Researcher: The target is the sulfur carrier protein ThiS from Actinomycetota: MIEIFLNGSLRRVPELTTIDGLIESIGLQKKGVAIAVNSEVIPRSNWTEKSLLPQDKVELLTIAQGG

The starting nanobody, numbered sequentially, is: EVQLQASGGGLVQAGGSLRLSCAASGRTSSIKLMAWFRQAPGKEREFVTAINVGDGGTSYTDSVKGRFTISRDNAKNTVYLEMNSLKPEDTAVYYCATRSRSNAYPPDDPGAYDYWGQGTQVTVSS

A model of the two together, with the target as the first chain:
Amino acid sequence: MIEIFLNGSLRRVPELTTIDGLIESIGLQKKGVAIAVNSEVIPRSNWTEKSLLPQDKVELLTIAQGG
Amino acid sequence: EVQLQASGGGLVQAGGSLRLSCAASGRTSSIKLMAWFRQAPGKEREFVTAINVGDGGTSYTDSVKGRFTISRDNAKNTVYLEMNSLKPEDTAVYYCATRSRSNAYPPDDPGAYDYWGQGTQVTVSS
Repeated sequence: MIEIFLNGSLRRVPELTTIDGLIESIGLQKKGVAIAVNSEVIPRSNWTEKSLLPQDKVELLTIAQGG
Repeated sequence: EVQLQASGGGLVQAGGSLRLSCAASGRTSSIKLMAWFRQAPGKEREFVTAINVGDGGTSYTDSVKGRFTISRDNAKNTVYLEMNSLKPEDTAVYYCATRSRSNAYPPDDPGAYDYWGQGTQVTVSS
């Protein structure tokens, strides 16, 4: 297990957890969500490939739909 | 489906080295994580190490850190386990395994792996 911060709250996840895996583990739908790790927005195409590291600061951002 | 072929096992004296290989074939483009487990006689299968196919990140069980190294040939869907400073306690059948789904599960949970090889015997004599 490693410790990360998800929207400022401490969370423990397994080693080698990807961004895609984190989203799945918390039950979020992927639509309308952007992810930043350590203040860098991570393209959706990289979510299945990028592993989280200890102490990563992960931010879930809801993308506004037009209007 | 994925087929896994582990090889490279053998008999070695304590302090020696071996290199194991695990070649994946079949539907290999979906593989997310590749791992080595081992099972000694009379014991349950235990996690040794894993590597993330996407970014090359690794995890090792504590008893092998500094002695074992996992690596992967991205072009050939083959993982290697370089085992140095071998101890009699490392004697086991070594299995490779792959996971094609989300990486939300612990790498050390054998139930999270979709495909398994037949294993290769490693025997370390004292």

Modeller: All structures and outcomes here are computed predictions, untested by experiment.

Researcher: The binder's Gly54, in CDR2, just grazes the target's Glu49. Should I worry that G54H might wreck binding?

Modeller: No, it is predicted to enhance binding and becomes the running best. His54 rests against Glu49, and binder Asn52 gains a hydrogen bond to that residue's backbone. These gains apparently outweigh CDR3's lost contacts with target Glu24 and Thr18.

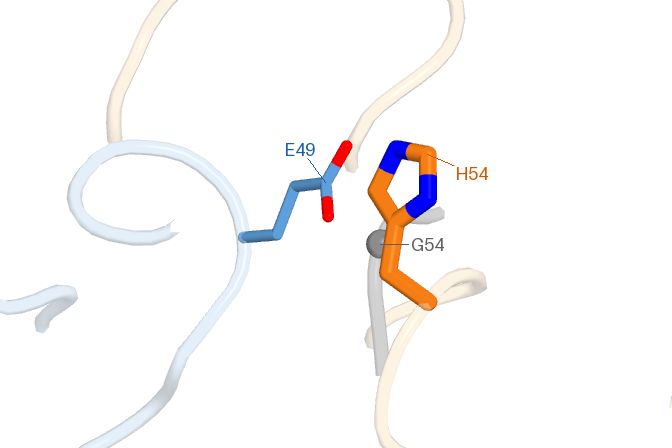
G54H beside target Glu49, with the old residue gray, the new orange and the target blue. Dashes in these pictures mark polar contacts in a single prediction; the text counts only contacts that most of the models share.

Researcher: Ala104, in CDR3, skims target Gly21 and Glu24. What is the predicted effect of A104Q?

Modeller: Negligible. Gln104 lies against target Gly21, Glu24 and Ser25 and hydrogen-bonds to Glu24, while binder Asn103 engages target Thr18. The extra contacts bring no clear benefit, so alanine stays.

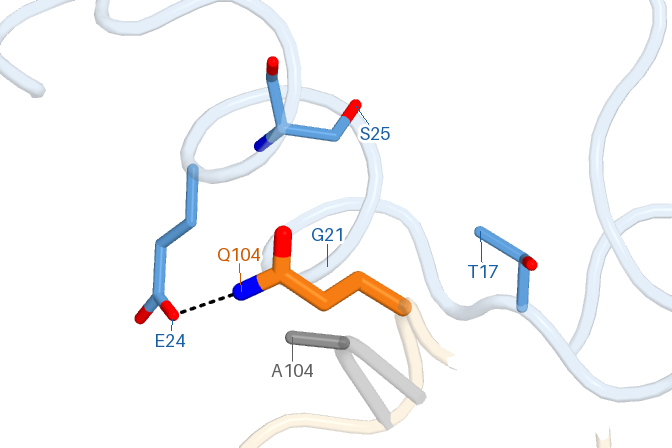
A104Q with target Gly21, Glu24 and Ser25.

Researcher: In CDR2, Asp55 hydrogen-bonds to target Ser51's backbone and side chain. Binder Ser59 hydrogen-bonds to target Glu15 and sits against it and Leu16. Does D55S with S59T weaken the interaction?

Modeller: Yes, predicted binding weakens greatly, with no reliable placement of the binder. Disrupted hydrogen bonds could be responsible, but this pair cannot separate the mutations' effects.

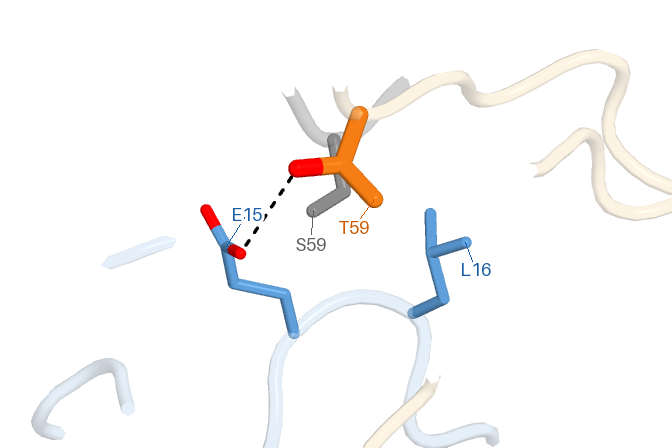
S59T with target Glu15 and Leu16.

Researcher: Binder Asn52 hydrogen-bonds to the target's Glu49 backbone and, like Asp55, to Ser51. Would binding suffer with N52E and D55F?

Modeller: Yes, it is expected to suffer badly, and the bound arrangement becomes uncertain. Phenylalanine's side chain cannot replace aspartate's hydrogen bonds, and glutamate lacks asparagine's donor group, so either could undo this polar patch.

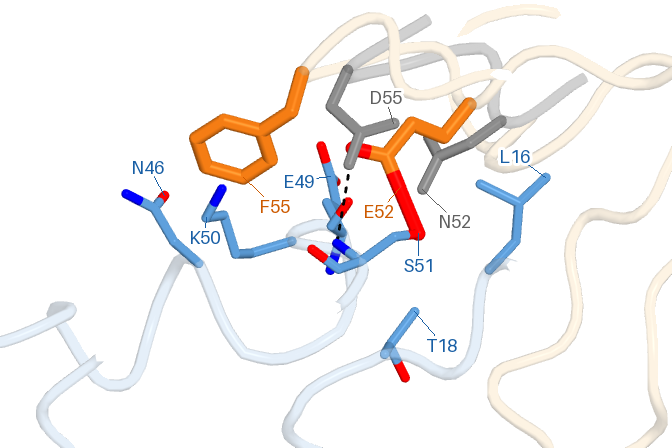
N52E and D55F near target Glu49, Lys50 and Ser51.

Researcher: D55N alone swaps the acid bonding to target Ser51 for an amide. Is binding preserved, improved or reduced?

Modeller: Sharply reduced in the prediction, with no dependable pose. Asparagine is nearly the same size, which suggests the site needs aspartate's charge or its paired acceptor oxygens.

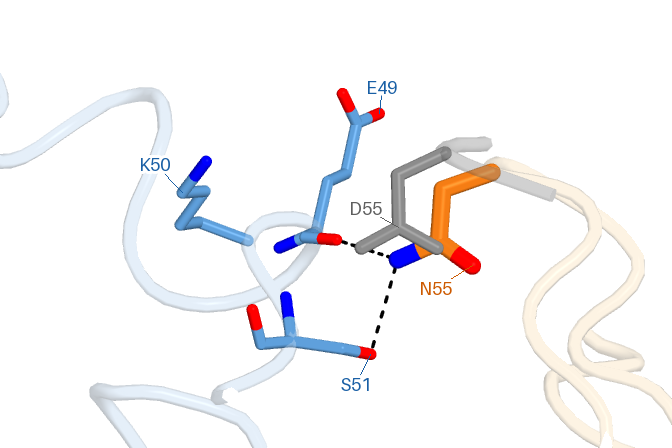
D55N with target Glu49, Lys50 and Ser51.

Researcher: Lys32, in CDR1, hydrogen-bonds to target Thr48. Does K32G give better affinity than the running best?

Modeller: No, predicted affinity is about equal, and lysine stays. Gly32 makes no lasting target contact, so that bond seems dispensable.

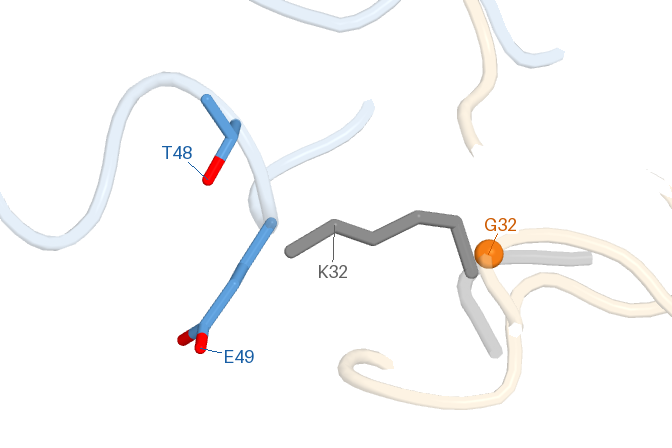
K32G with target Thr48 and Glu49.

Researcher: In CDR3, Ser102 hydrogen-bonds to target Asp20, and Ala104 brushes target Gly21 and Glu24. Should I worry about S102Y with A104G?

Modeller: Yes, binding is predicted to worsen, and the binder's position is unclear. Tyrosine may crowd the target helix, or glycine may loosen the loop.

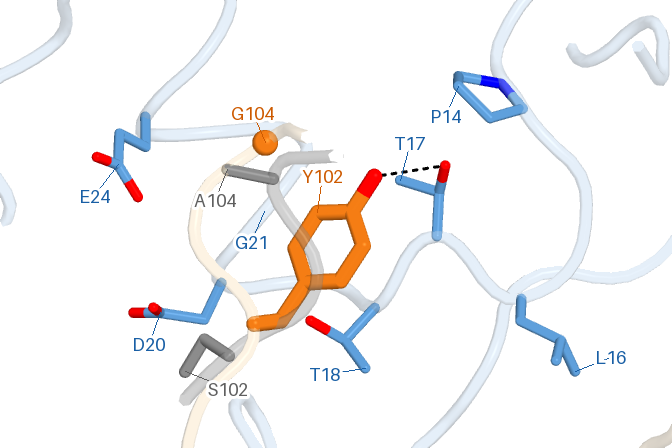
S102Y and A104G near target Asp20, Gly21 and Glu24.

Researcher: Binder His54 leans on target Glu49, and Ser59 contacts target Glu15 and Leu16. What is the predicted consequence of H54G with S59T?

Modeller: Decline. No trustworthy pose emerges. Undoing the helpful histidine probably contributes, though threonine's share is unknown.

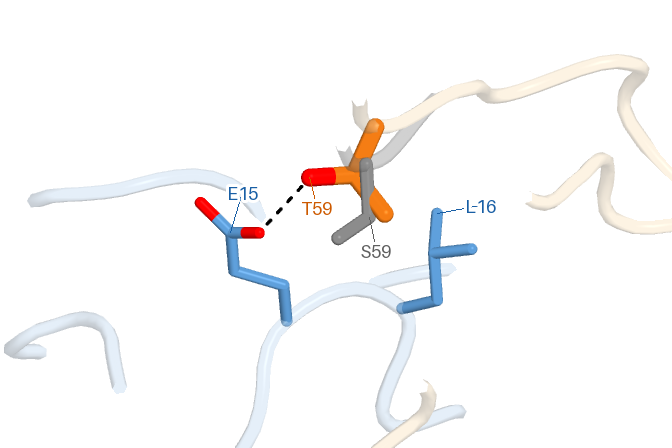
S59T beside target Glu15 and Leu16.

Researcher: S59V replaces that same serine, while N103S changes a CDR3 residue grazing target Gly21. Does the pair weaken the interaction?

Modeller: No, the modelled interaction is essentially unaffected, and neither is kept. Val59 still nestles against target Glu15 and Leu16 without the hydrogen bond, so packing may suffice there. Ser103 only skims target Leu16 through Thr18 and Gly21.

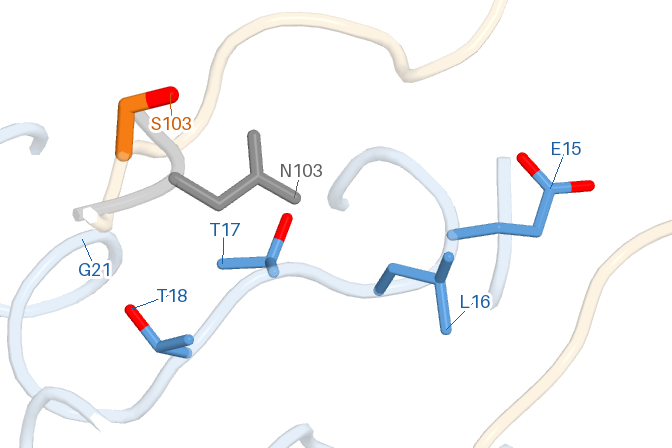
N103S near target Leu16, Thr17, Thr18 and Gly21.

Researcher: Binder Asp55 bonds to target Ser51, and CDR3's Pro106 rests on target Pro14. Would binding suffer with D55T and P106L?

Modeller: Yes, predicted binding suffers severely, leaving no credible pose. Losing aspartate could account for that, so leucine's own effect is unclear.

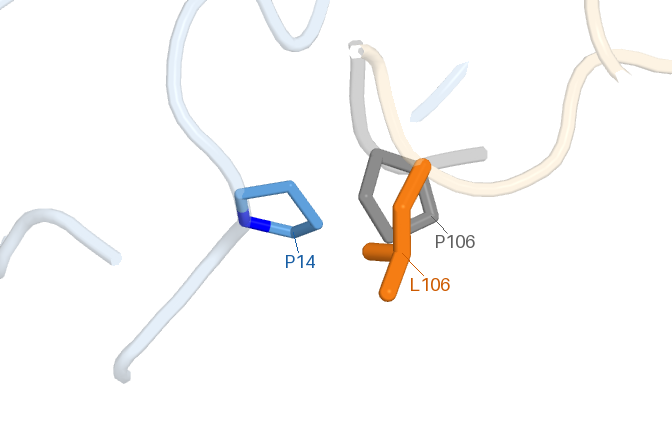
P106L by target Pro14, with the variant overlaid on the earlier design's pose.

Researcher: Binder Asn52 bonds to target Glu49 and Ser51, and binder Ser59 to target Glu15. Is binding preserved, improved or reduced after N52T with S59F?

Modeller: Predicted binding is greatly reduced, and the contacts are uncertain. Threonine may not reach asparagine's partners, or phenylalanine may be too bulky.

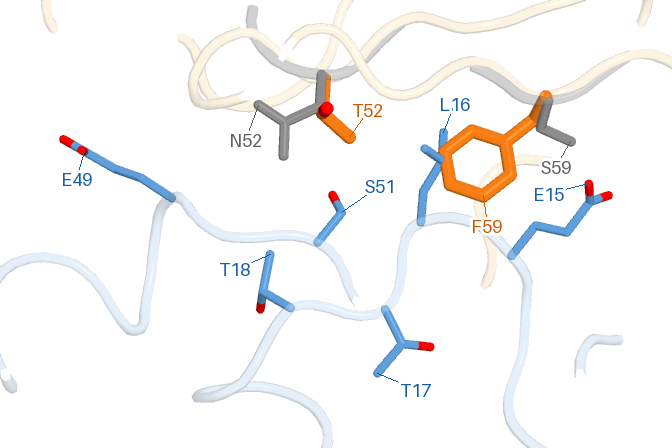
N52T and S59F overlaid on the earlier design's pose, near target Glu15, Leu16, Glu49 and Ser51.

Researcher: Thr58, in CDR2, lightly touches target Glu15 and Leu16. Does T58V beat the running best on affinity?

Modeller: No, computed affinity is about equal, so threonine stays. The similarly shaped valine only brushes Leu16, suggesting the hydroxyl contributes little.

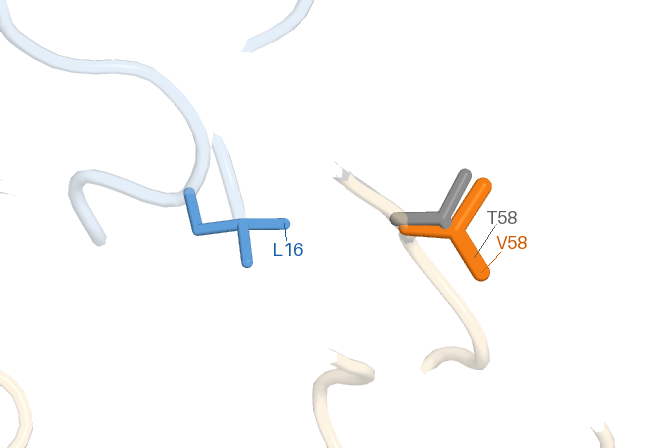
T58V with target Leu16.

Researcher: D55E lengthens the acid that hydrogen-bonds to target Ser51. Should I fear for binding?

Modeller: Yes, it is predicted to worsen, without a settled pose. The drop is smaller than with asparagine, suggesting that charge helps but aspartate's shorter reach matters too.

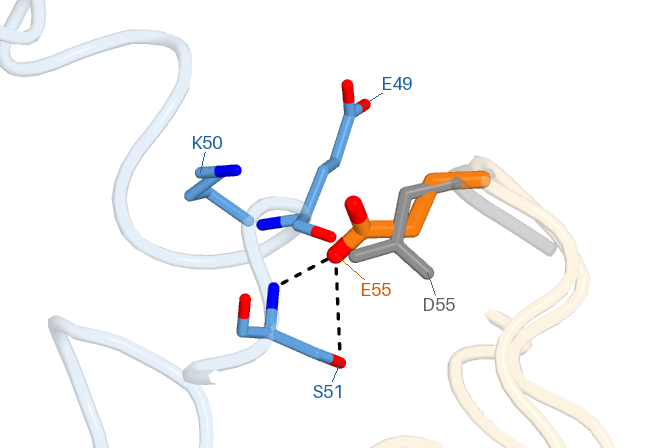
D55E with target Glu49, Lys50 and Ser51.

Researcher: In CDR3, Ser102 bonds to target Asp20, while Tyr105 has no consistent target contact. What verdict describes the prediction for S102T with Y105V?

Modeller: Improvement. This variant becomes the running best. Thr102 keeps the Asp20 bond, makes backbone hydrogen bonds to target Thr18 and Gly21, and presses against target Thr48. Val105 grazes target Pro14. Threonine plausibly helps by adding a methyl while retaining the hydroxyl, but neither mutation is assessed alone.

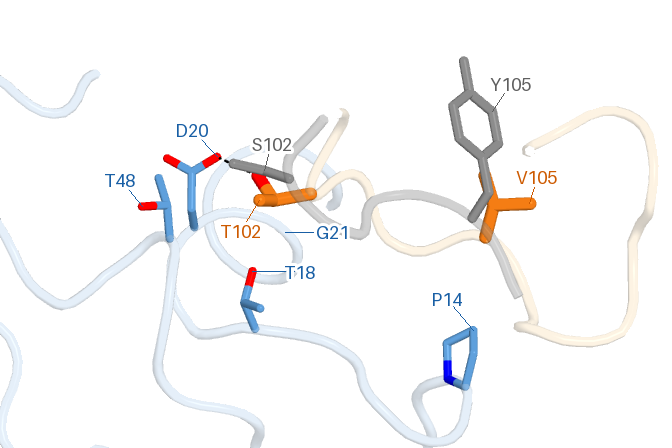
S102T and Y105V with target Pro14, Thr18, Asp20, Gly21 and Thr48.

Researcher: Does D55S alone, shortening the side chain that bonds to target Ser51, weaken the interaction?

Modeller: Yes, the modelled interaction weakens greatly, with no reliable pose. A neutral hydroxyl apparently cannot replace the carboxylate, which could also explain the earlier result for D55S with S59T.

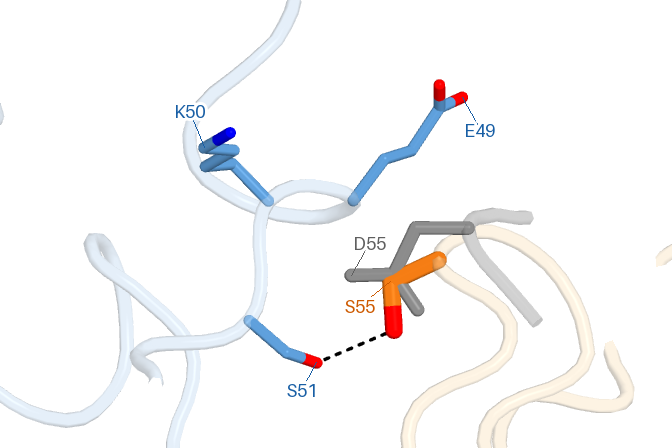
D55S with target Glu49, Lys50 and Ser51.

Researcher: CDR2's Gly57 just reaches target Leu16, and CDR3's Ala104 now skims target Pro14, Thr17, Gly21 and Ser25. Would binding suffer with G57V and A104P?

Modeller: No, predicted binding improves greatly, making this the running best. Val57 fits against target Leu16, Ser51 and Leu53, and Pro104 against Pro14 and Gly21, although binder Thr102 loses its bond to target Thr18. Valine may cover a hydrophobic patch while proline stiffens CDR3, but their shares are unknown.

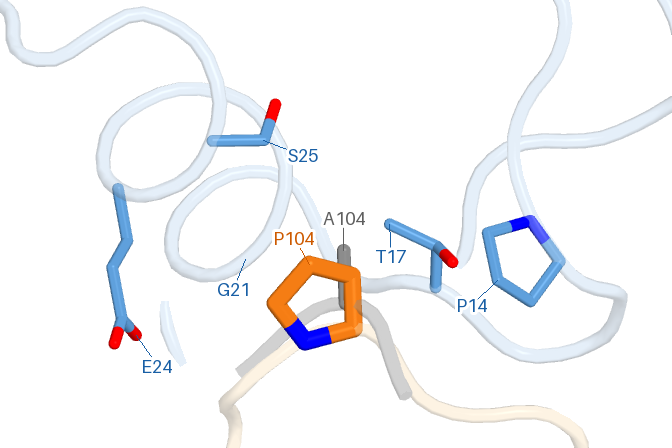
A104P near target Pro14, Thr17, Gly21 and Ser25.

Researcher: Ser100, in CDR3, has no persistent target contact. Is binding preserved, improved or reduced following S100T?

Modeller: Preserved, by prediction. Thr100 also makes no regular contact, which probably explains it, and serine stays.

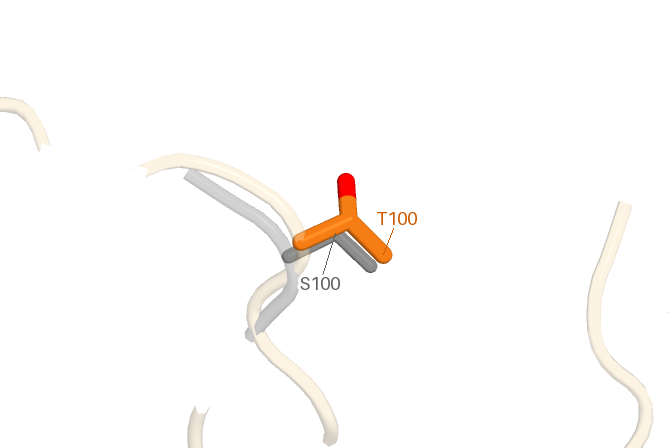
S100T, with no target residue close enough to draw.

Researcher: CDR3's Arg101 and Pro110 also lack stable target contacts. Does R101F with P110Q give better affinity than the running best?

Modeller: No, predicted affinity is far poorer. Neither new residue engages the target, yet binder Lys32 and Thr102 lose contact with target Thr48, and Thr102 loses its bond to target Asp20. An altered loop shape may be responsible.

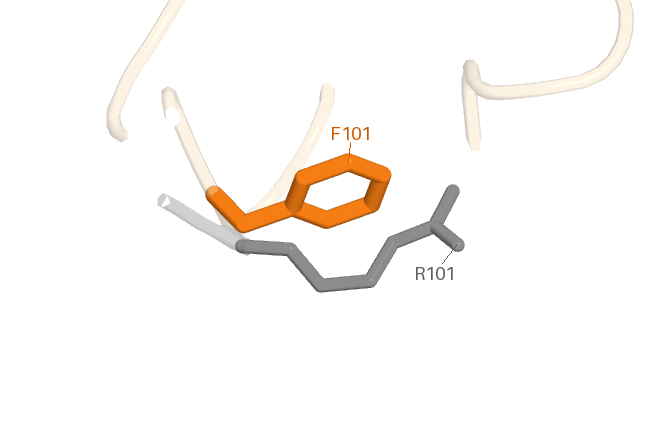
R101F, with no target residue near enough to show.

Researcher: Which design is best overall?

Modeller: The one carrying G54H, G57V, S102T, A104P and Y105V, which has a confidently modelled interface and is predicted to bind far better than the start: EVQLQASGGGLVQAGGSLRLSCAASGRTSSIKLMAWFRQAPGKEREFVTAINVHDGVTSYTDSVKGRFTISRDNAKNTVYLEMNSLKPEDTAVYYCATRSRTNPVPPDDPGAYDYWGQGTQVTVSS

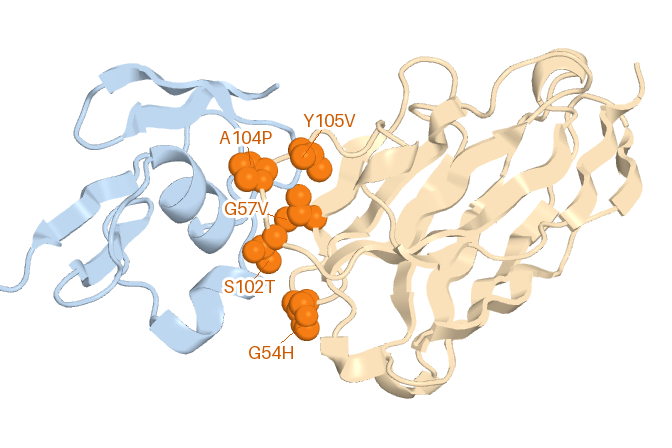
The final complex, with the target pale blue, the binder pale orange and the changed side chains as orange spheres.

Researcher: What does this target want from a binder?

Modeller: In CDR2, the predictions favor Asp55 and Asn52 hydrogen-bonding around target Ser51, His54 against target Glu49, and hydrophobic Val57 over target Leu16 and Leu53. A compact residue at binder position 59 meets target Glu15 and Leu16, as does binder Pro107, with CDR1's Leu33 also on Leu16. In CDR3, they favor small, hydroxyl-bearing Thr102 by target Asp20 and Thr48, and prolines at 104 and 106 against target Pro14, though support for several of these comes only from paired mutations.

They argue against replacing Asp55, even conservatively. Less certainly, they disfavor replacing Asn52, putting aromatics at 59 or 102, and changing Arg101 and Pro110 together, since those residues may support the interface without touching the target.